Client: The target is the putative Se/S carrier protein-like domain-containing protein from Eubacteriales.

Target sequence: MEACYYLLTFDRSQSALSAERVLRPRVPVQVMPTLRQLSVSCGISLRVEREHYPALAAALRDALLSPEEYRLYYVDHTQIKEMKEG

Starting antibody Fv: VH: EVQLVQSGAEVKKPGESLKISCKGSGYTFTGYLLGWVRQMPGKGLEWMGDILPDISFTTYSEKFKVQVTISADKSISTAYLQWSSLKASDTAMYYCAREEYGASGDAIDAIEYWGQGTLVTVSS VL: DIVMTQTPLSLSVTPGQPASISCRSSQSLVSRFGITYLHWYLQKPGQSPQLLIYKVSNRLSGVPDRFSGSGSGTDFTLKISRVEAEDVGVYYCSQDVTKTTTFGQGTKVEIK

Co-folded model of the target and the binder:
């Protein structure tokens, strides 16, 4: 079981689904329940495997999603760390 | 061409179980939230909860989370609303509803598509 | 849950006259991204609800331009510039700024 991945979280489930559609052509993403530890308003998140982070980073750099629409986390076996974004 | 077709009206007695259905067509069923809305006779609309069929993820209104179960069978593009033990106060019209959204910033992000409703009557 | 309060709860209008419906929310409906998730629905007698206006002021395709929405934050208004017989029914505001949806109590509009 892969213990390390990236997670995009959203305030609204519709925002997560819209983001999935925007990212899917460039970034393999997986819809999943938001981790319980994050206690956000939206229960749906997008998982991106570590190997696809370069594609995710490029898509975010190209402003395919508004920076205000999501939060990005790195999830490992013991911790969830919010990623800074420029 | 998006259609939500609900199962027919039900007449039940208190204590009976019930499962009503909503079949979606004309769209990718698993990719959209599908919700349930109650309307008691002569009353307003109440959102009960929704489901994302792709991962069977449900969100319930606090009022309804103990009273009903929302589920889906994605192999037949159908969502369900289920009671284990009906009460007379469950007498109502029940609508299924799908939110419309798009990949652009101009997305509607509201409930554009509604089923025809299923009338449930619970009386002794 | 965010409480949505509509006024009036009932409205009788002479055909051709304007009508105005207020919706007030217990909390701001503006997301942290600046989008306001306030919508208006009409339920005509014997029918399922139908979307009229989404995100405060956007008319759904096919909705006549006599319908307009406005407002911000917690206070919103739906206006019908000239009420017609086909406009009768119950109007609901709603919000889904978070993962749950709530509706106002409804405003019954009828022709006198």
């Amino acid at each position: 079981m892969e213990a390390c991945y990236y997670l995009l979280t959203f305030d609204r489930s519709q925002s997560a689904l819209s983001a999935e559609r925007v990212l899917r052509p460039r970034v393999p993403v997986q819809v999943m329940p938001t981790l319980r530890q994050l206690s956000v308003s939206c229960g749906i998140s997008l998982r991106v495997e570590r190997e696809h982070y370069p594609a995710l980073a490029a898509a975010l750099r190209d402003a395919l999603l508004s920076p205000e629409e999501y939060r990005l986390y790195y999830v490992d076996h013991t911790q969830i760390k919010e990623m800074k974004e420029g | 061409e998006v259609q939500l077709v609900q199962s027919g009206a039900e007449v039940k007695k208190p204590g009976e179980s019930l499962k009503i259905s909503c079949k979606g067509s004309g769209y990718t069923f698993t990719g959209y939230l599908l919700g349930w809305v109650r309307q008691m006779p002569g009353k307003g609309l109440e959102w009960m909860g929704d489901i994302l069929p792709d991962i069977s993820f449900t969100t319930y209104s606090e009022k309804f989370k103990v009273q009903v179960t929302i589920s889906a069978d994605k192999s037949i593009s159908t969502a369900y609303l289920q009671w284990s033990s009906l009460k007379a106060s469950d007498t109502a019209m029940y609508y299924c509803a799908r939110e419309e959204y798009g990949a652009s910033g101009d997305a509607i992000d509201a409930i554009e598509y509604w089923g025809q409703g299923t009338l449930v009557t619970v009386s002794s | 849950d965010i409480v949505m309060t509509q006024t009036p709860l009932s409205l009788s209008v002479t055909p051709g006259q304007p009508a105005s419906i207020s919706c007030r929310s217990s909390q701001s409906l503006v997301s942290r991204f600046g989008i306001t998730y306030l919508h208006w629905y009409l339920q005509k007698p014997g029918q399922s609800p139908q979307l009229l206006i989404y995100k405060v002021s956007n008319r759904l395709s096919g909705v006549p331009d006599r319908f307009s929405g406005s407002g911000s934050g917690t206070d919103f208004t739906l206006k019908i510039s000239r009420v017609e017989a086909e406009d009768v029914g119950v109007y609901y505001c709603s919000q889904d700024v978070t993962k749950t949806t709530t509706f106002g109590q409804g405003t019954k509009v009828e022709i006198k």

Consultant: The structures and their effects on binding are all predictions, untested by experiment.

Client: Numbering each chain sequentially, what do VH G31->D and VH E99->P do in the first round?

Consultant: The pair ranks far higher and is carried forward. VH 31 stays peripheral, while proline gives up a hydrogen bond to target Q14. Elsewhere, VH D109 gains a salt bridge to target R12, and hydrogen bonds form from the VH A103 backbone to target S18 and from VL D96 to target Q14. Proline may favorably reshape CDR-H3, but neither mutation is tested alone.

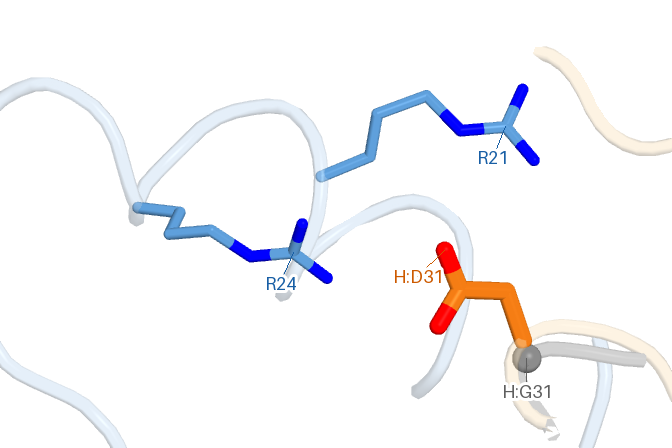
VH G31->D near target R21 and R24, with the old side chain gray, the new one orange and target residues blue. Only one of the repeated predictions is pictured each time, with dashes for its possible hydrogen bonds; the discussion ignores those that don't recur across predictions.

Client: What about VL R32->Q?

Consultant: It ranks lower. Arginine forms a salt bridge with target D11 and a hydrogen bond to the target E68 backbone. Glutamine hydrogen-bonds to target D11 and R71 instead. Losing the charge pair seems to outweigh any relief from repulsion by R71.

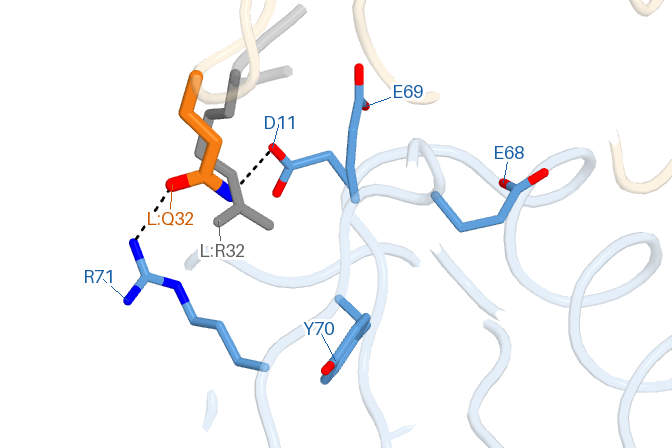
VL R32->Q with target D11, E68 and R71.

Client: And VH D54->K?

Consultant: This ranks higher and becomes the best design so far. Aspartate only grazes target V31, whereas lysine rests against it and forms a salt bridge with target E20. The longer, positive side chain apparently suits this CDR-H2 position despite nearby target R24.

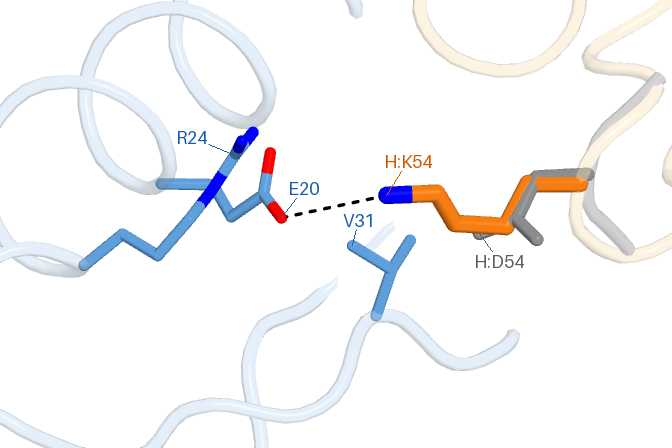
VH D54->K with target E20, R24 and V31.

Client: How does VH L33->W fare?

Consultant: It ranks far lower. Leucine in CDR-H1 fits against S13 and L17 on a target helix. The tryptophan variant cannot be placed reliably, so crowding by the large ring is only a possible explanation.

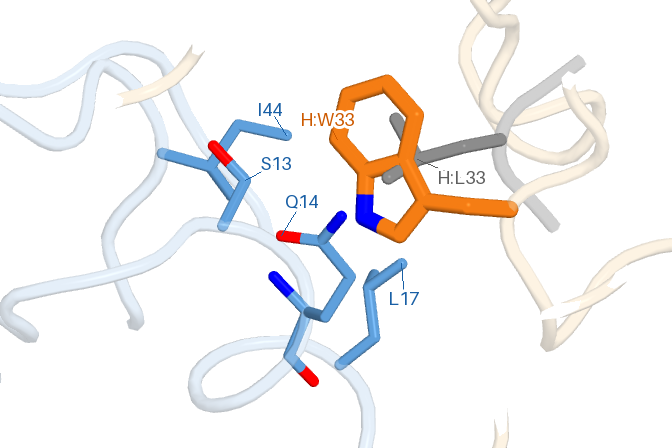
VH L33->W with target S13, Q14, L17 and I44.

Client: What does VL V97->L do?

Consultant: The rank hardly changes, so valine stays. Both side chains only brush the target around R12, and VH L33 loses its packing against target S13. Extra bulk at this CDR-L3 position seems to offer little.

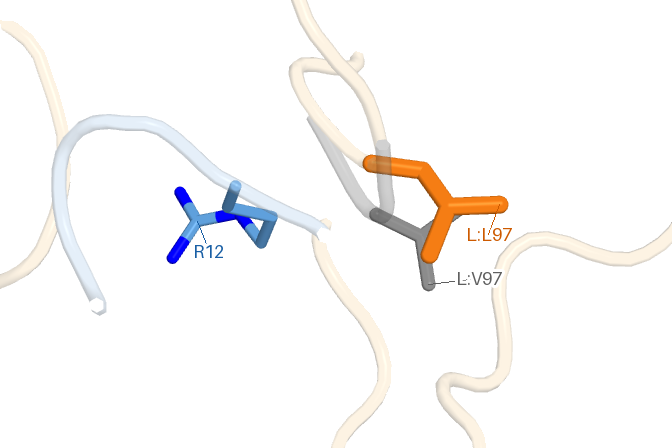
VL V97->L beside target R12.

Client: Suppose VH F57->Y comes with VL V97->P?

Consultant: Together they rank lower. Tyrosine keeps phenylalanine's contacts with target P33, G43 and I44, and proline, like valine, skims target R12. However, VH L33 loses contact with target S13, VH A103 loses its hydrogen bond to target S18, and VH D31 approaches the like-charged target E20. This round cannot separate the two mutations.

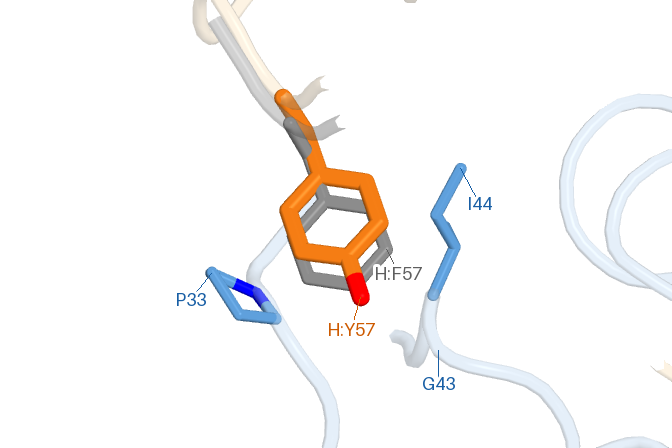
VH F57->Y with target P33, G43 and I44.

Client: What happens with VL R32->Y?

Consultant: The design ranks far lower. Tyrosine makes only glancing contact with target D11 and R71, and its neutral ring cannot replace arginine's salt bridge to D11. The bridge from VH E100 to target R21 also disappears.

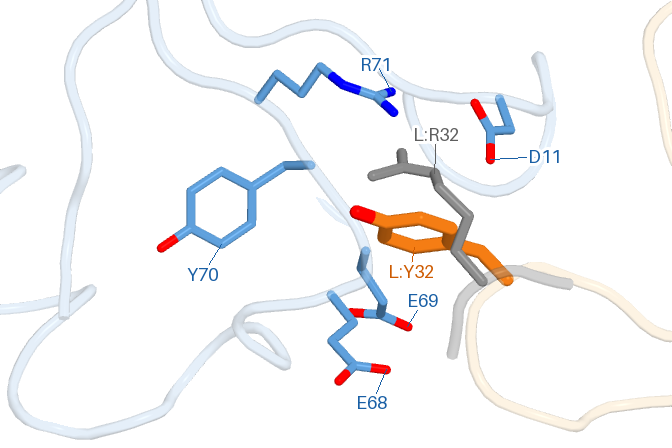
VL R32->Y with target D11, E68 and R71.

Client: And VL D96->H?

Consultant: That ranks far lower. Histidine keeps the backbone hydrogen bond to target R12 and engages target Q14, but forfeits aspartate's salt bridge to R12. The links from VH E100 to target R21 and VH A103 to target S18 go too. Polar contact alone seems a poor substitute for negative charge here.

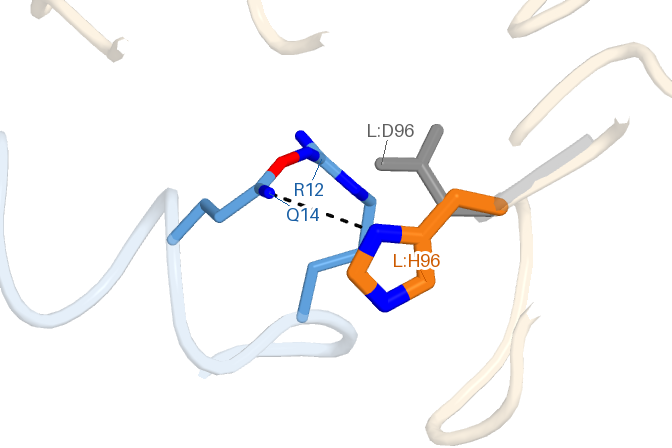
VL D96->H with target R12 and Q14.

Client: What does VL V97->P do by itself?

Consultant: Alone, it ranks lower. Valine's faint contact with target R12 vanishes, as do the contacts of VH L33, E100 and A103 with target S13, R21 and S18, respectively. Proline's rigid backbone may disturb how the loops sit. It could account for the earlier paired result, though VH F57->Y remains untested alone.

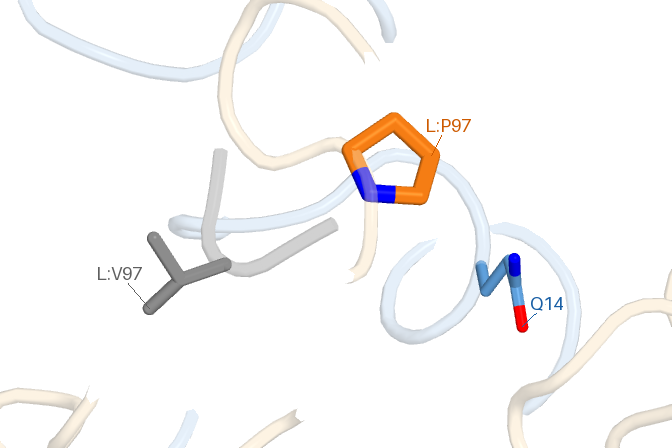
VL V97->P near target Q14, with the old binder laid onto the new pose.

Client: How about VL R32->D?

Consultant: It ranks far lower. The salt bridge is gone, leaving an acid that scarcely reaches target D11, itself negative. New hydrogen bonds form elsewhere, but VH L33 loses its packing against target S13 and L17, and VH I55 against target P33. Glutamine, tyrosine and aspartate all falling short suggests that arginine's reach and charge matter.

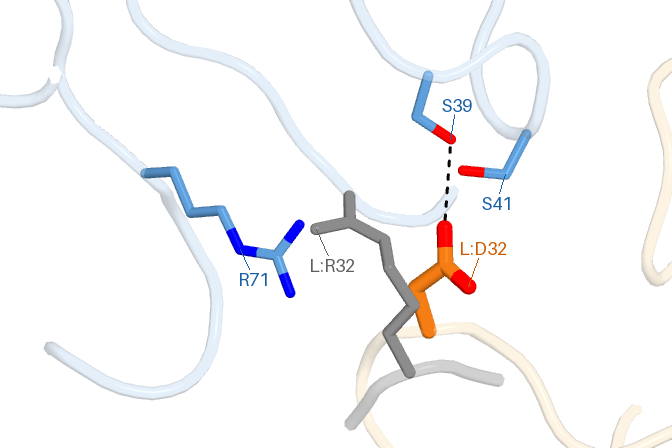
VL R32->D with target S39, S41 and R71, the old binder laid onto the new pose.

Client: What comes of VH Y32->A with VH L33->Q?

Consultant: The combination ranks far lower. Alanine cannot make tyrosine's hydrogen bond to target R21, and glutamine keeps leucine's contact with target L17 but not S13. VH CDR-H3 also loses contacts with target S18 and R21. The fit along this helix appears to suffer, though either mutation could be responsible.

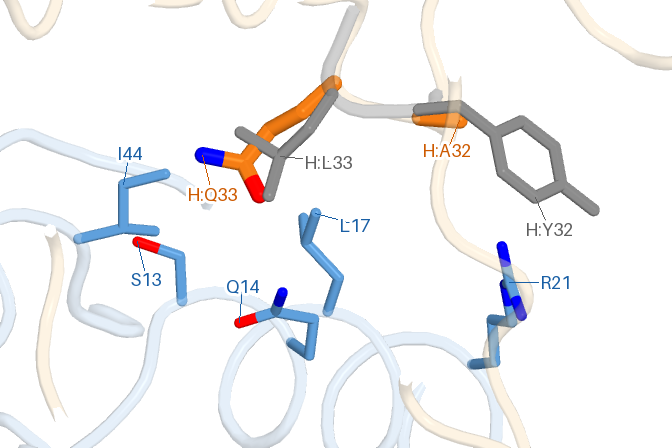
VH Y32->A and VH L33->Q with target S13, L17 and R21.

Client: And VL T98->R?

Consultant: It ranks about level, and threonine is retained. Either residue only brushes target D11 and R12, and arginine gains no salt bridge. Simply placing a positive charge near an acid seems insufficient.

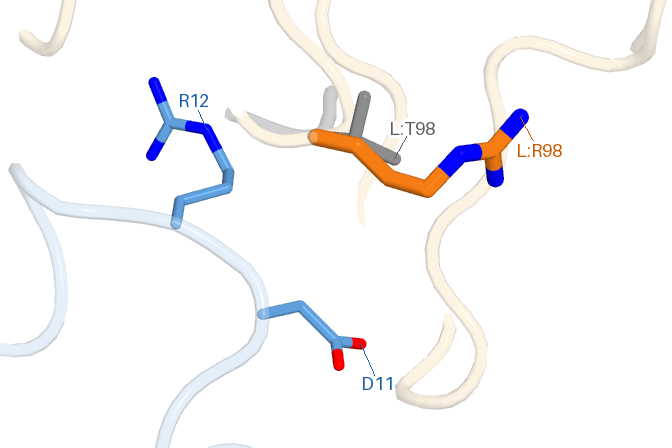
VL T98->R with target D11 and R12.

Client: Where does VL I35->L land?

Consultant: It ranks higher, making it the best design so far. Isoleucine in CDR-L1 grazes target E69, while leucine has no consistent contact with the target. The contacts do not explain the gain.

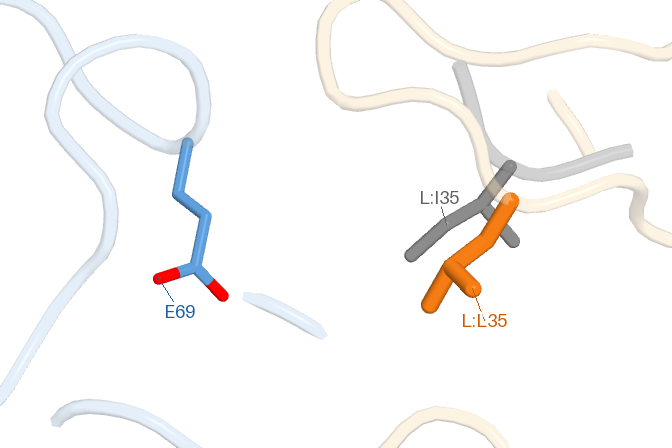
VL I35->L near target E69.

Client: What about VH Y32->K plus VL Y37->R?

Consultant: This pair ranks far lower. Lysine trades the hydrogen bond to target R21 for contact with target Q14. Arginine pairs with target D11 but puts positive charge beside target R12, where tyrosine had packed. The binder shifts, gaining some contacts while losing hydrophobic ones with target L17, V31 and I44. New salt bridges apparently fail to compensate, and neither mutation can be singled out.

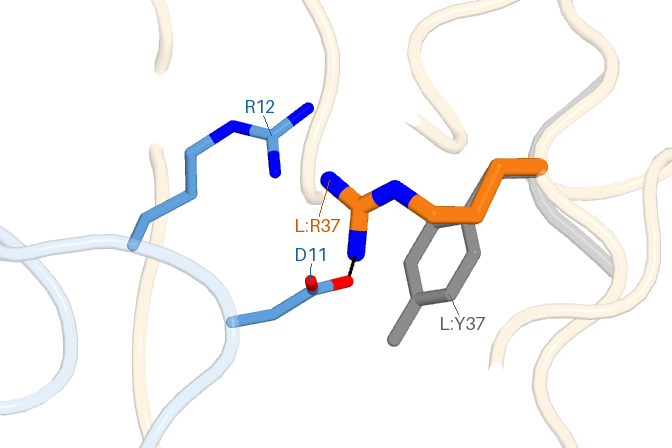
VL Y37->R with target D11 and R12, the old binder laid onto the new pose.

Client: How does VH I55->H do?

Consultant: It ranks far lower. Isoleucine lies against V31, M32 and P33 on a target strand. A polar ring may suit that hydrophobic patch poorly, but the variant's placement is too uncertain to say.

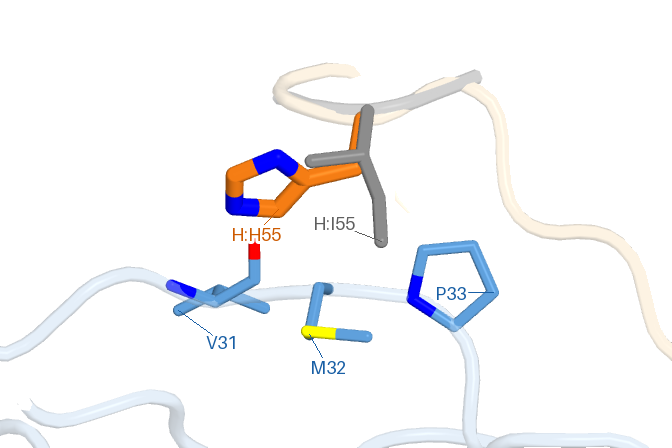
VH I55->H with target V31, M32 and P33, the variant laid onto the earlier design's pose.

Client: And VL F33->G?

Consultant: The rank is essentially unchanged, so phenylalanine stays. Its ring leans on target E69, whereas glycine hardly meets target E68 and E69. That aromatic contact with an acidic patch appears to contribute little.

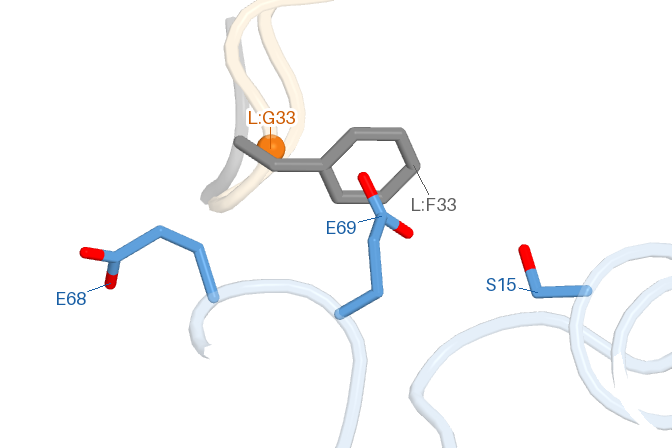
VL F33->G with target S15, E68 and E69.

Client: Which design is best overall?

Consultant: The one carrying VH G31->D, VH D54->K, VH E99->P and VL I35->L. It ranks far higher than the start, with moderate confidence in its predicted interface.

Its sequence: VH: EVQLVQSGAEVKKPGESLKISCKGSGYTFTDYLLGWVRQMPGKGLEWMGDILPKISFTTYSEKFKVQVTISADKSISTAYLQWSSLKASDTAMYYCARPEYGASGDAIDAIEYWGQGTLVTVSS VL: DIVMTQTPLSLSVTPGQPASISCRSSQSLVSRFGLTYLHWYLQKPGQSPQLLIYKVSNRLSGVPDRFSGSGSGTDFTLKISRVEAEDVGVYYCSQDVTKTTTFGQGTKVEIK

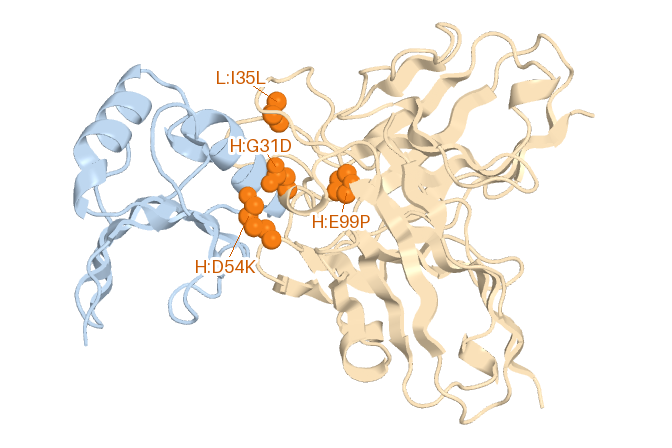
The final complex, with the target pale blue, the binder pale orange and side chains differing from the start as orange spheres.

Client: So what does this target want from a binder?

Consultant: The predictions favor complementary charges: VL R32 for target D11, acidic VL D96 and VH D109 for target R12, VH K54 for target E20, and VH E100 for target R21. They also favor aliphatic side chains at VH L33, against the helix around target L17, and VH I55, against target V31 to P33. VH L52 and F57 cover target I44, VH Y101 lines the helix, and tyrosines VH Y32 and VL Y37 meet target R21 and R12, although none of these five is tested alone.

VH D31 and P99 are favored as a pair, and VL L35 for unclear reasons, while VL 33 and 98 tolerate the mutations tried. The predictions argue against removing the charge at VL 32 or 96, tryptophan at VH 33, histidine at VH 55 and proline at VL 97.